# Designing a minibinder against a CopG-type ribbon-helix-helix protein

The target, a ribbon-helix-helix CopG domain-containing protein from unclassified Bicaudaviridae: MGKRIVSFRIERSAIELIDLKNQNRSSVIRDAINYLIQEGITNDDILKIALSIPIDEKKQASVKIDEETLDRLKQIAEENNIQVSELIRIAIWKLLLKEGAVSFAN

The starting binder, 88 residues long: NNLEKYQKYVDSVEARLDDSLEKIFLKKVEEILKELPETISKVYDFLKKNPSAKPFEIAKKFGISVAQAMVVKYIVEKRLIKELEEQQ

In silico complex, binder last:
């Protein structure tokens, strides 16, 4: 079973919030990805999440995931007409917003 | 000033849309214009009286999803901005 490193950009505040969880950063990111895959996501969900993200500087990040997970992400990204890197960002913010990291902009 | 409130929301939405998200957003705009014209009309009147109303308040009041409310608010406030600027 192969693993792949996937790069993405995400708001600095997201990384800070992840690090406050006192867990391995990559493990939290993988959990967010798997949760999105398990629950599924629609264009409406993507818009709601994307429009709720705090405006902040973005930083480069990466995550190592297995090929099965990456293939599933590619399928979901294609279905929703977005890039895999953007879908990972959405997955992370989906988790953080559920846990009370709230944008009051919207 | 209502213009500032409308502009703040419109700018915040536009600041969040990269190239790929913009495509999804514009498709949703087209869908809403076609399917919810009466709701747009009602929200227009509502936002003139309630310029600080949040998307979740609109969603609740008009029985639409929060995603729909975010887009309807954008459509309506963009029109309100244009109208206020034309009064100059």
């Amino acid at each position: 079973m192969g693993k792949r490193i996937v790069s993405f950009r995400i708001e600095r505040s997201a990384i800070e919030l992840i690090d406050l969880k006192n867990q391995n950063r990559s493990s939290v990111i993988r959990d967010a990805i798997n949760y999105l895959i398990q629950e599924g996501i629609t264009n409406d969900d993507i818009l709601k999440i994307a429009l709720s993200i705090p405006i902040d500087e973005k930083k480069q990040a990466s995550v190592k995931i297995d090929e099965e997970t990456l293939d599933r992400l590619k399928q979901i990204a294609e279905e929703n007409n977005i890039q895999v890197s953007e879908l990972i960002r959405i997955a992370i913010w989906k988790l953080l917003l559920k846990e009370g990291a709230v944008s009051f902009a919207n | 000033n209502n213009l500032e409130k409308y502009q703040k929301y419109v700018d915040s939405v536009e600041a969040r849309l990269d190239d790929s998200l913009e495509k999804i957003f514009l498709k949703k705009v087209e869908e809403i214009l076609k399917e919810l014209p009466e709701t747009i009309s009602k929200v227009y009147d509502f936002l003139k009286k309630n310029p600080s109303a949040k998307p979740f308040e609109i969603a609740k009041k008009f029985g639409i999803s929060v995603a729909q409310a975010m887009v309807v608010k954008y459509i309506v406030e963009k029109r309100l901005i244009k109208e206020l600027e034309e009064q100059q």

The site centers on the target helix running from N43 to S52, which presents I46, L47, A50 and L51 alongside the charged D44 and K48. A loop carrying I53 and I55 follows it, and N80, N81, I82, E86 and I90 form a neighboring patch. The binder approaches mainly with helices 1, 2 and 5.

All structures and binding changes here are computational predictions, and none has been checked by experiment. Mutations are always in the binder, and the residues they contact belong to the target. Each variant is built on the best design so far, called the reference, and compared with it.

## Helix 2 and its surroundings

The first variant is S20G, at a helix 2 serine that only grazes target N81, I82 and E86. It ranks about the same as the starting design, which remains the reference. The glycine still brushes N81 and I82, so the serine side chain probably contributes little.

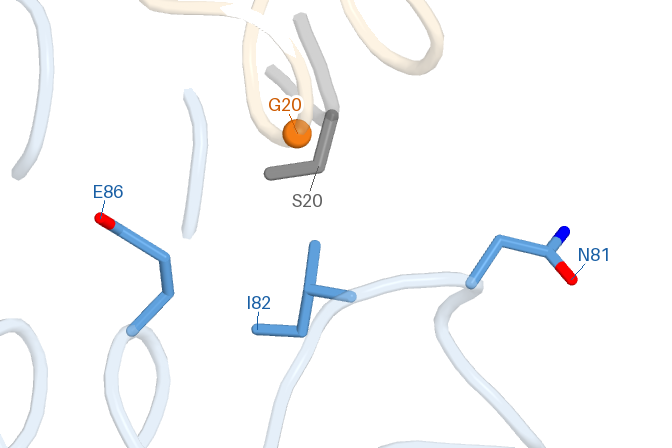
S20G near target N81, I82 and E86, with the old side chain in gray, the new residue in orange and target residues in blue. The close-ups each come from a single predicted structure, whose polar contacts are dashed; the discussion ignores those that don't recur across predictions.

S20G/I24M/E77A repeats that mutation and adds two. I24 packs against target N43, L47 and I82, while E77 in helix 5 has no lasting contact. This variant is predicted to bind better and becomes the reference. M24 keeps N43 and L47 and reaches I46 and N80 in place of I82. The G20 backbone now hydrogen-bonds to E86, binder L17 settles against L51, and A77 stays clear of the target. A long, flexible methionine may fit this spot better than a branched isoleucine. S20G does nothing by itself, but the contributions within this combination cannot be separated.

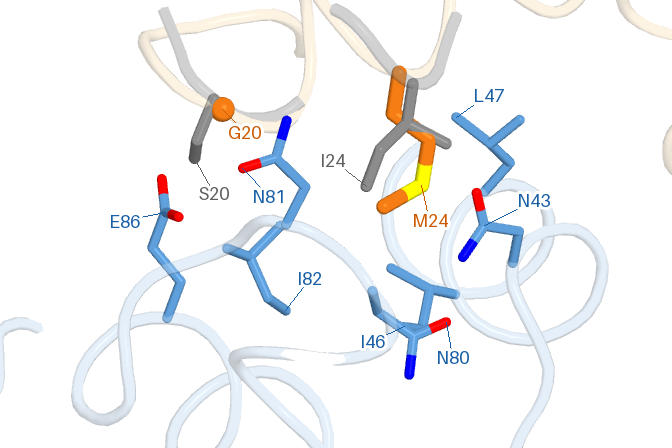
I24M and S20G with target N43, I46, L47, N80, N81, I82 and E86.

In V13P/K28S, the valine of helix 1 barely reaches target L51, while the lysine forms a salt bridge with D44 and lies against L47. Predicted binding is far weaker, and no reliable bound arrangement emerges. Serine has neither the charge nor the length to replace the lysine, and proline tends to break a helix. Either could be responsible.

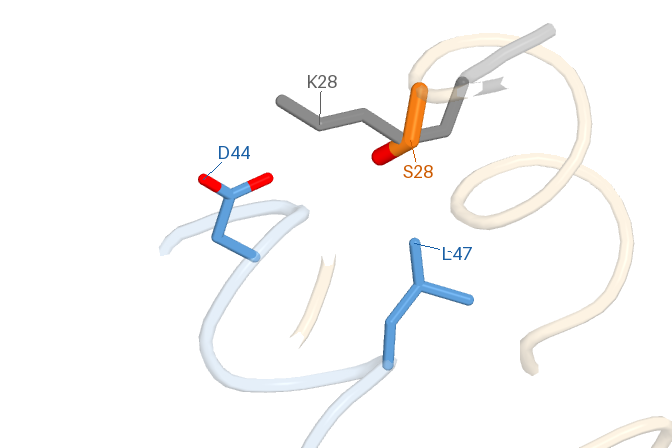
K28S beside target D44 and L47, with the variant superimposed on the reference's pose.

## Helices 1, 2 and 5 around target A50 and L51

S12H/R16V/D19T changes two residues with only glancing contacts, S12 with target N106 and D19 with E86. It also replaces R16, which hydrogen-bonds to the backbone of L51 and I53 and packs against L51 and I55. The variant ranks far worse. V16 touches L51 and I53 but cannot make the arginine's hydrogen bonds, and T19 has no steady partner. H12 bonds to the I53 backbone and meets I55 and F104, and binder V13 gains L51. Meanwhile, helix 2 loses packing from L21 to A50, M24 to N80 and F25 to L51. Removing the arginine may let the binder shift, although the other mutations could share the blame.

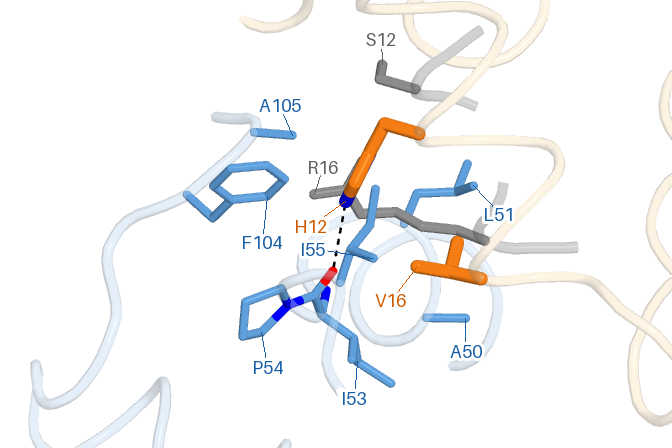
R16V and S12H with target A50, L51, I53, P54, I55, F104 and A105.

L21A shortens a helix 2 leucine that rests on target A50. It is predicted to weaken binding. A21 hardly reaches A50, and binder L17 and M24 lose their contacts with L51 and N80, respectively. A small target residue like A50 leaves space for the binder to fill, and leucine probably does that while steadying its neighbors.

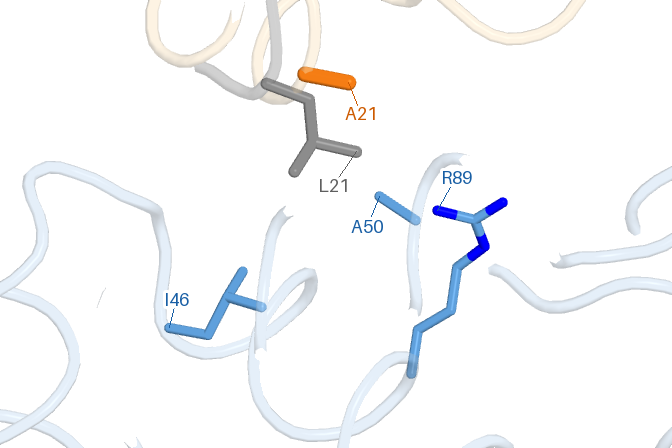
L21A with target I46, A50 and R89.

S12N puts an amide on helix 1, where the serine just brushes target N106. Predicted binding is essentially unchanged, so the reference stands. Asparagine makes the same faint contact and appears to add nothing useful.

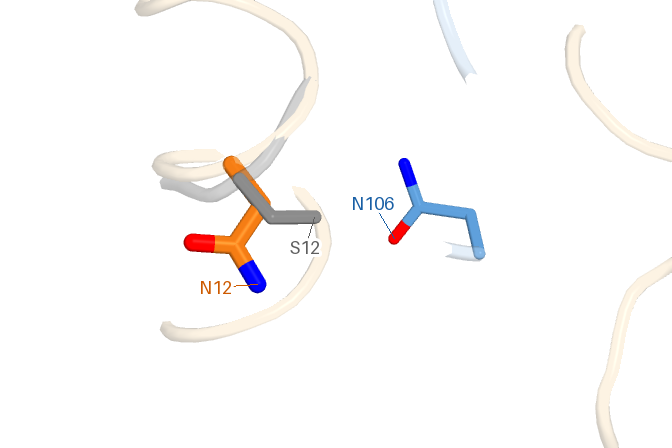
S12N beside target N106.

On helix 5, M70Q replaces a methionine that packs against target K48 and L51. This variant is predicted to bind far worse. Q70 keeps L51 but loses K48, and binder V66 loses K48 too, although V13 picks up L51. Glutamine is about as long as methionine, so polarity is the likely problem. Its amide needs hydrogen-bond partners, which a leucine and the aliphatic stem of a lysine do not offer.

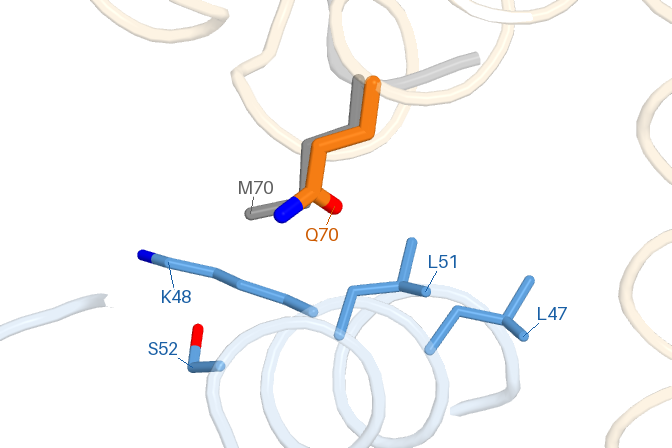
M70Q with target L47, K48, L51 and S52.

S12G returns to the serine that skims target N106 and removes its side chain. It ranks better and is carried forward as the reference. G12 has no steady target contact, while neighboring V13 now packs against L51. Glycine might let helix 1 sit a little differently. However, the same V13 contact appears with M70Q and S12H/R16V/D19T, so the contacts alone do not explain the gain.

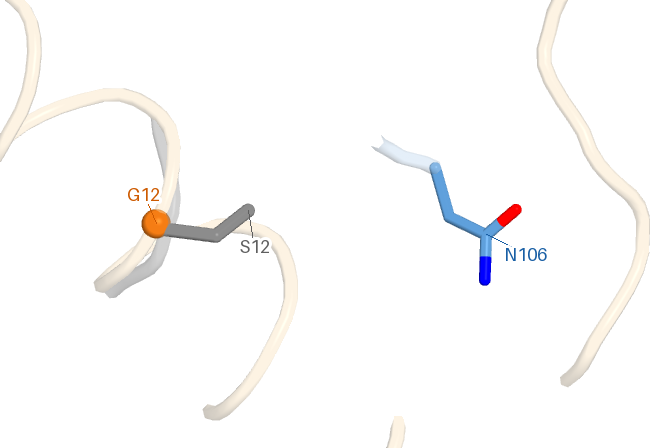
S12G and target N106.

## The loop before helix 2 and the nearby helices

D19N/L21Y/V66Y alters a loop aspartate that lies near the like-charged target E86, the leucine on A50, and a helix 5 valine on K48. The combination is predicted to impair binding severely. Y21 touches I46, A50, I82 and I90 and hydrogen-bonds to E86, Y66 stays on K48, and N19 has no steady contact. Elsewhere, V13 loses L51, M70 loses K48, and the G20 backbone bond to E86 disappears. The bulky rings may wedge the surfaces apart, though neither is tested alone. Extra contacts at one position need not mean a better overall fit.

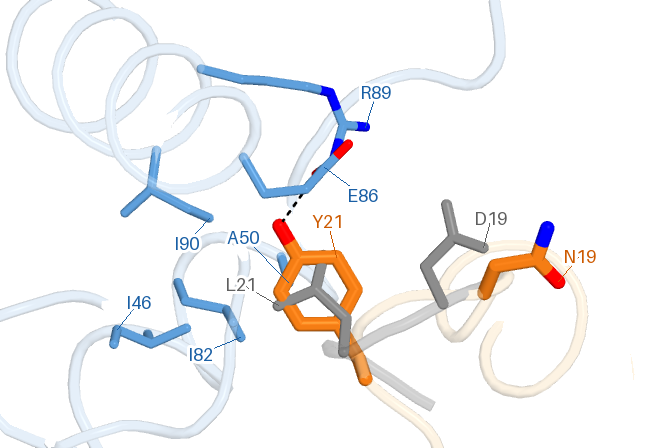
L21Y and D19N with target I46, A50, I82, E86, R89 and I90.

Next is V13E/K54E/V66A. In the reference, V13 packs against target L51, the loop residue K54 against N106, and V66 against K48. Predicted binding is much weaker. E13 and A66 keep those partners, but E54 loses N106. The G20 bond to E86 also goes, and D19 no longer sits close to E86. Placing a carboxylate against a leucine is a plausible cost, but the charge reversal and the smaller residue at 66 may matter as well.

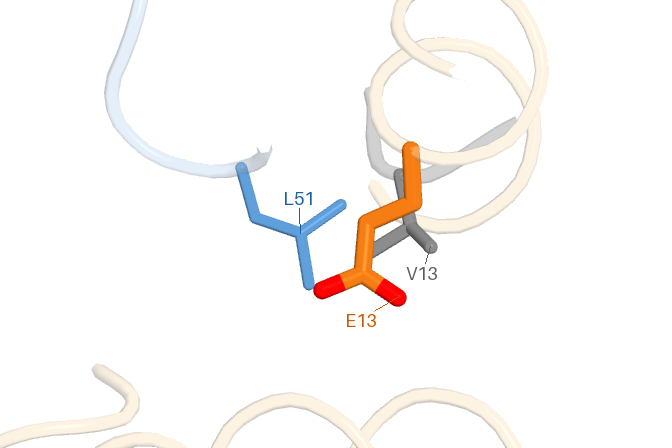
V13E against target L51.

R16F/L17F/M24Y introduces aromatic rings at three contact positions. R16 binds the backbone of target L51 and I53 and packs on L51 and I55, L17 leans on L51, and M24 spans N43, I46, L47 and N80. The variant ranks far worse, and its placement on the target is too uncertain to read contacts from. Phenylalanine cannot supply the arginine's hydrogen bonds, and rigid rings may not fit where flexible chains do, but no single cause can be assigned.

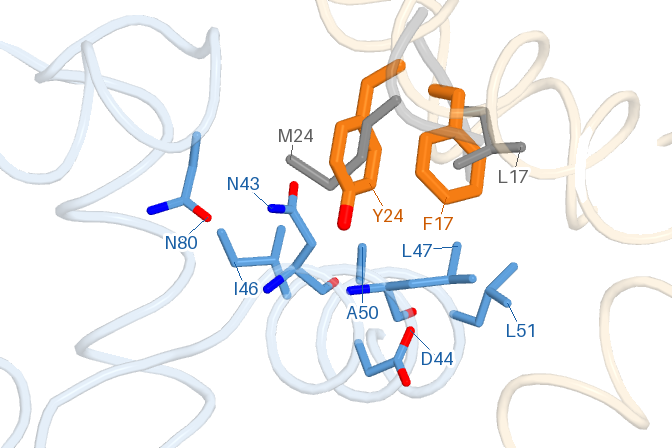
M24Y and L17F with target N43, D44, I46, L47, A50, L51 and N80.

Y9L/D19N/G20V changes a helix 1 tyrosine that grazes target N106, the aspartate near E86, and the glycine whose backbone bonds to E86. It is predicted to bind worse. L9 and N19 make no lasting contacts, and V20 packs against I82 without the backbone bond. Binder D18 loses a salt bridge to K58, V13 loses L51, and M24 loses N80. A branched side chain at the start of helix 2 may disturb the adjoining loop, though this variant does not isolate that effect.

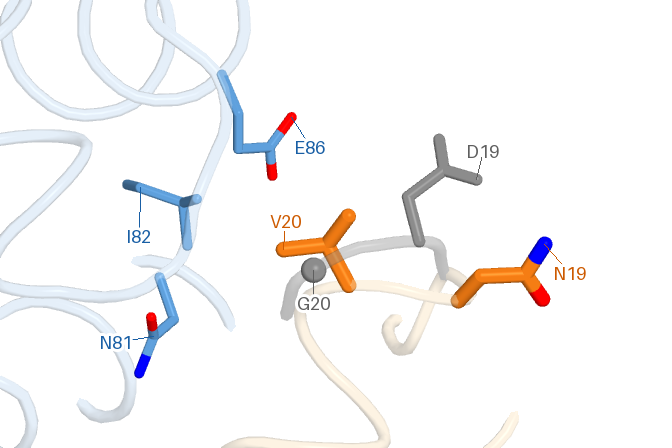
G20V and D19N with target N81, I82 and E86.

## Helices 1 to 4 and the adjoining loop

E31Q neutralizes a helix 2 glutamate that has no steady target contact. Predicted binding is about the same, and the mutation is not kept. Q31 also stays out of the interface, which probably explains why the charge matters little.

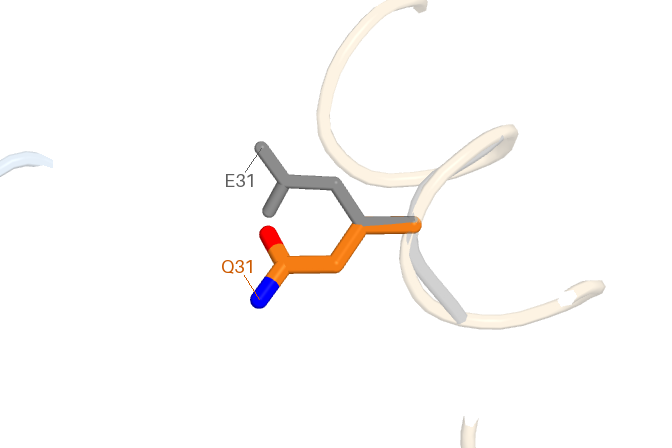
E31Q, with no target residue close enough to be drawn.

Q7K/K48A mutates binder Q7 in helix 1 and the binder's own K48 in helix 3, neither of which engages the target. It ranks level with the reference, which stays in place. The new residues make no contacts either, suggesting that these positions have some freedom.

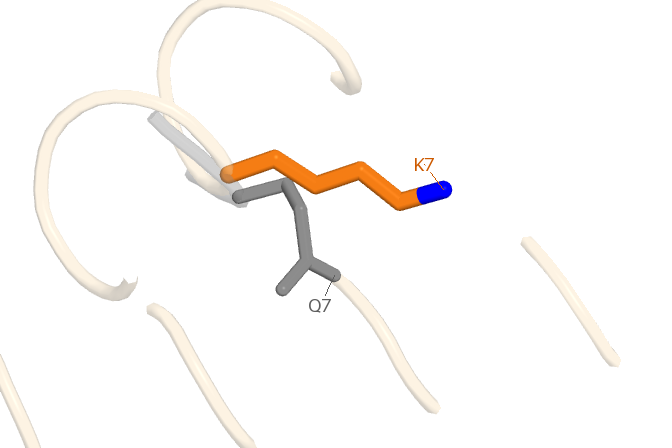
Q7K, with no target residue near enough to be shown.

P55L replaces a helix 4 proline that lightly touches target N106. It is predicted to weaken binding greatly. L55 packs against both F104 and N106, so the contacts do not account for the drop. Proline often suits the first turn of a helix, and here it may help hold the binder's own shape.

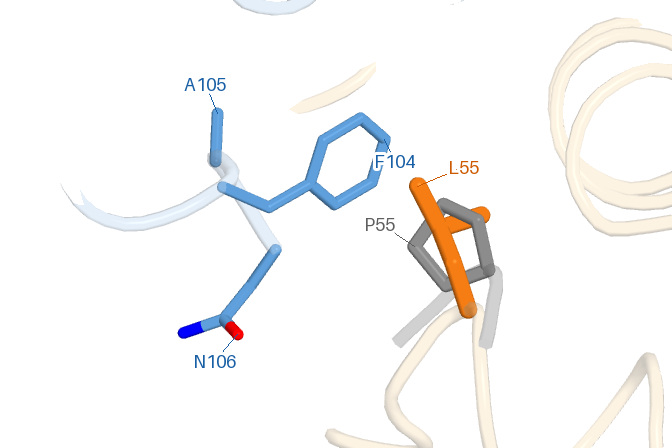
P55L with target F104, A105 and N106.

D19G/F56E removes the aspartate near target E86 and swaps a helix 4 phenylalanine, which has no steady target contact, for glutamate. The pair is predicted to improve binding and becomes the reference. G19 only brushes E86, and E56 finds no partner. Relief of charge repulsion is plausible, as is extra freedom in the loop. Still, D19T and D19N also remove the charge and appear only in combinations that rank worse, and F56E is never tested alone, so the credit is uncertain.

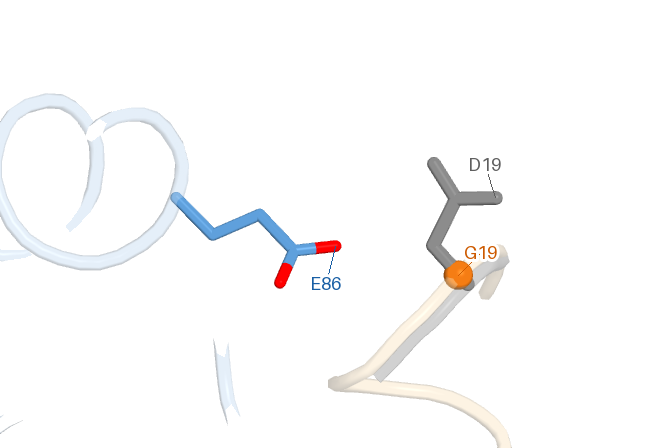
D19G beside target E86.

## The whole interface

The best design overall carries S12G/D19G/S20G/I24M/F56E/E77A. It ranks far better than the starting design, and its interface is predicted with confidence.

Its sequence: NNLEKYQKYVDGVEARLDGGLEKMFLKKVEEILKELPETISKVYDFLKKNPSAKPEEIAKKFGISVAQAMVVKYIVAKRLIKELEEQQ

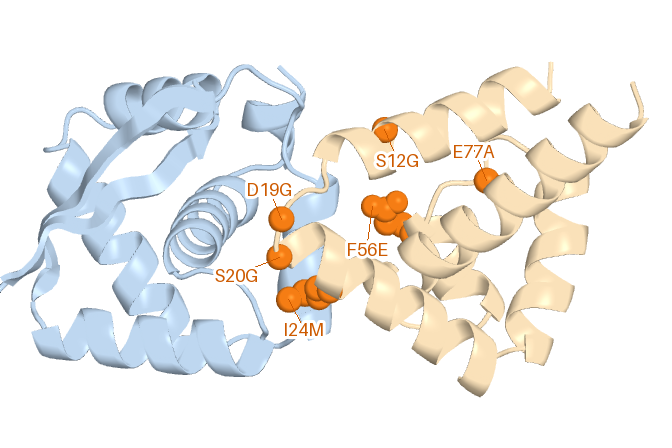
The final complex, with the target in pale blue, the binder in pale orange and the side chains that differ from the start as orange spheres.

The predictions favor nonpolar, mostly aliphatic cover for the target's central helix. Binder V13, L17, F25 and M70 gather around L51, L21 meets A50 and I90, and M24 lies across N43, I46, L47 and N80. V66 and M70 rest on K48, with A67 against D44. Single mutations give the clearest support to leucine at 21, methionine at 70 and proline at 55.

Polar anchors border this patch. In the favored model, binder R16 bonds to the target's I53 backbone, K28 pairs with D44, D18 pairs with K58, and the G20 backbone bonds to E86. Glycine is favored at 12 and, with less direct evidence, at 19 and 20.

The predictions argue against shrinking L21, making position 70 polar or putting leucine at 55. Because the remaining evidence comes from combinations, they argue more tentatively against losing R16 or K28, placing proline or glutamate at 13, branching at 20, and crowding the contact face with new aromatic rings.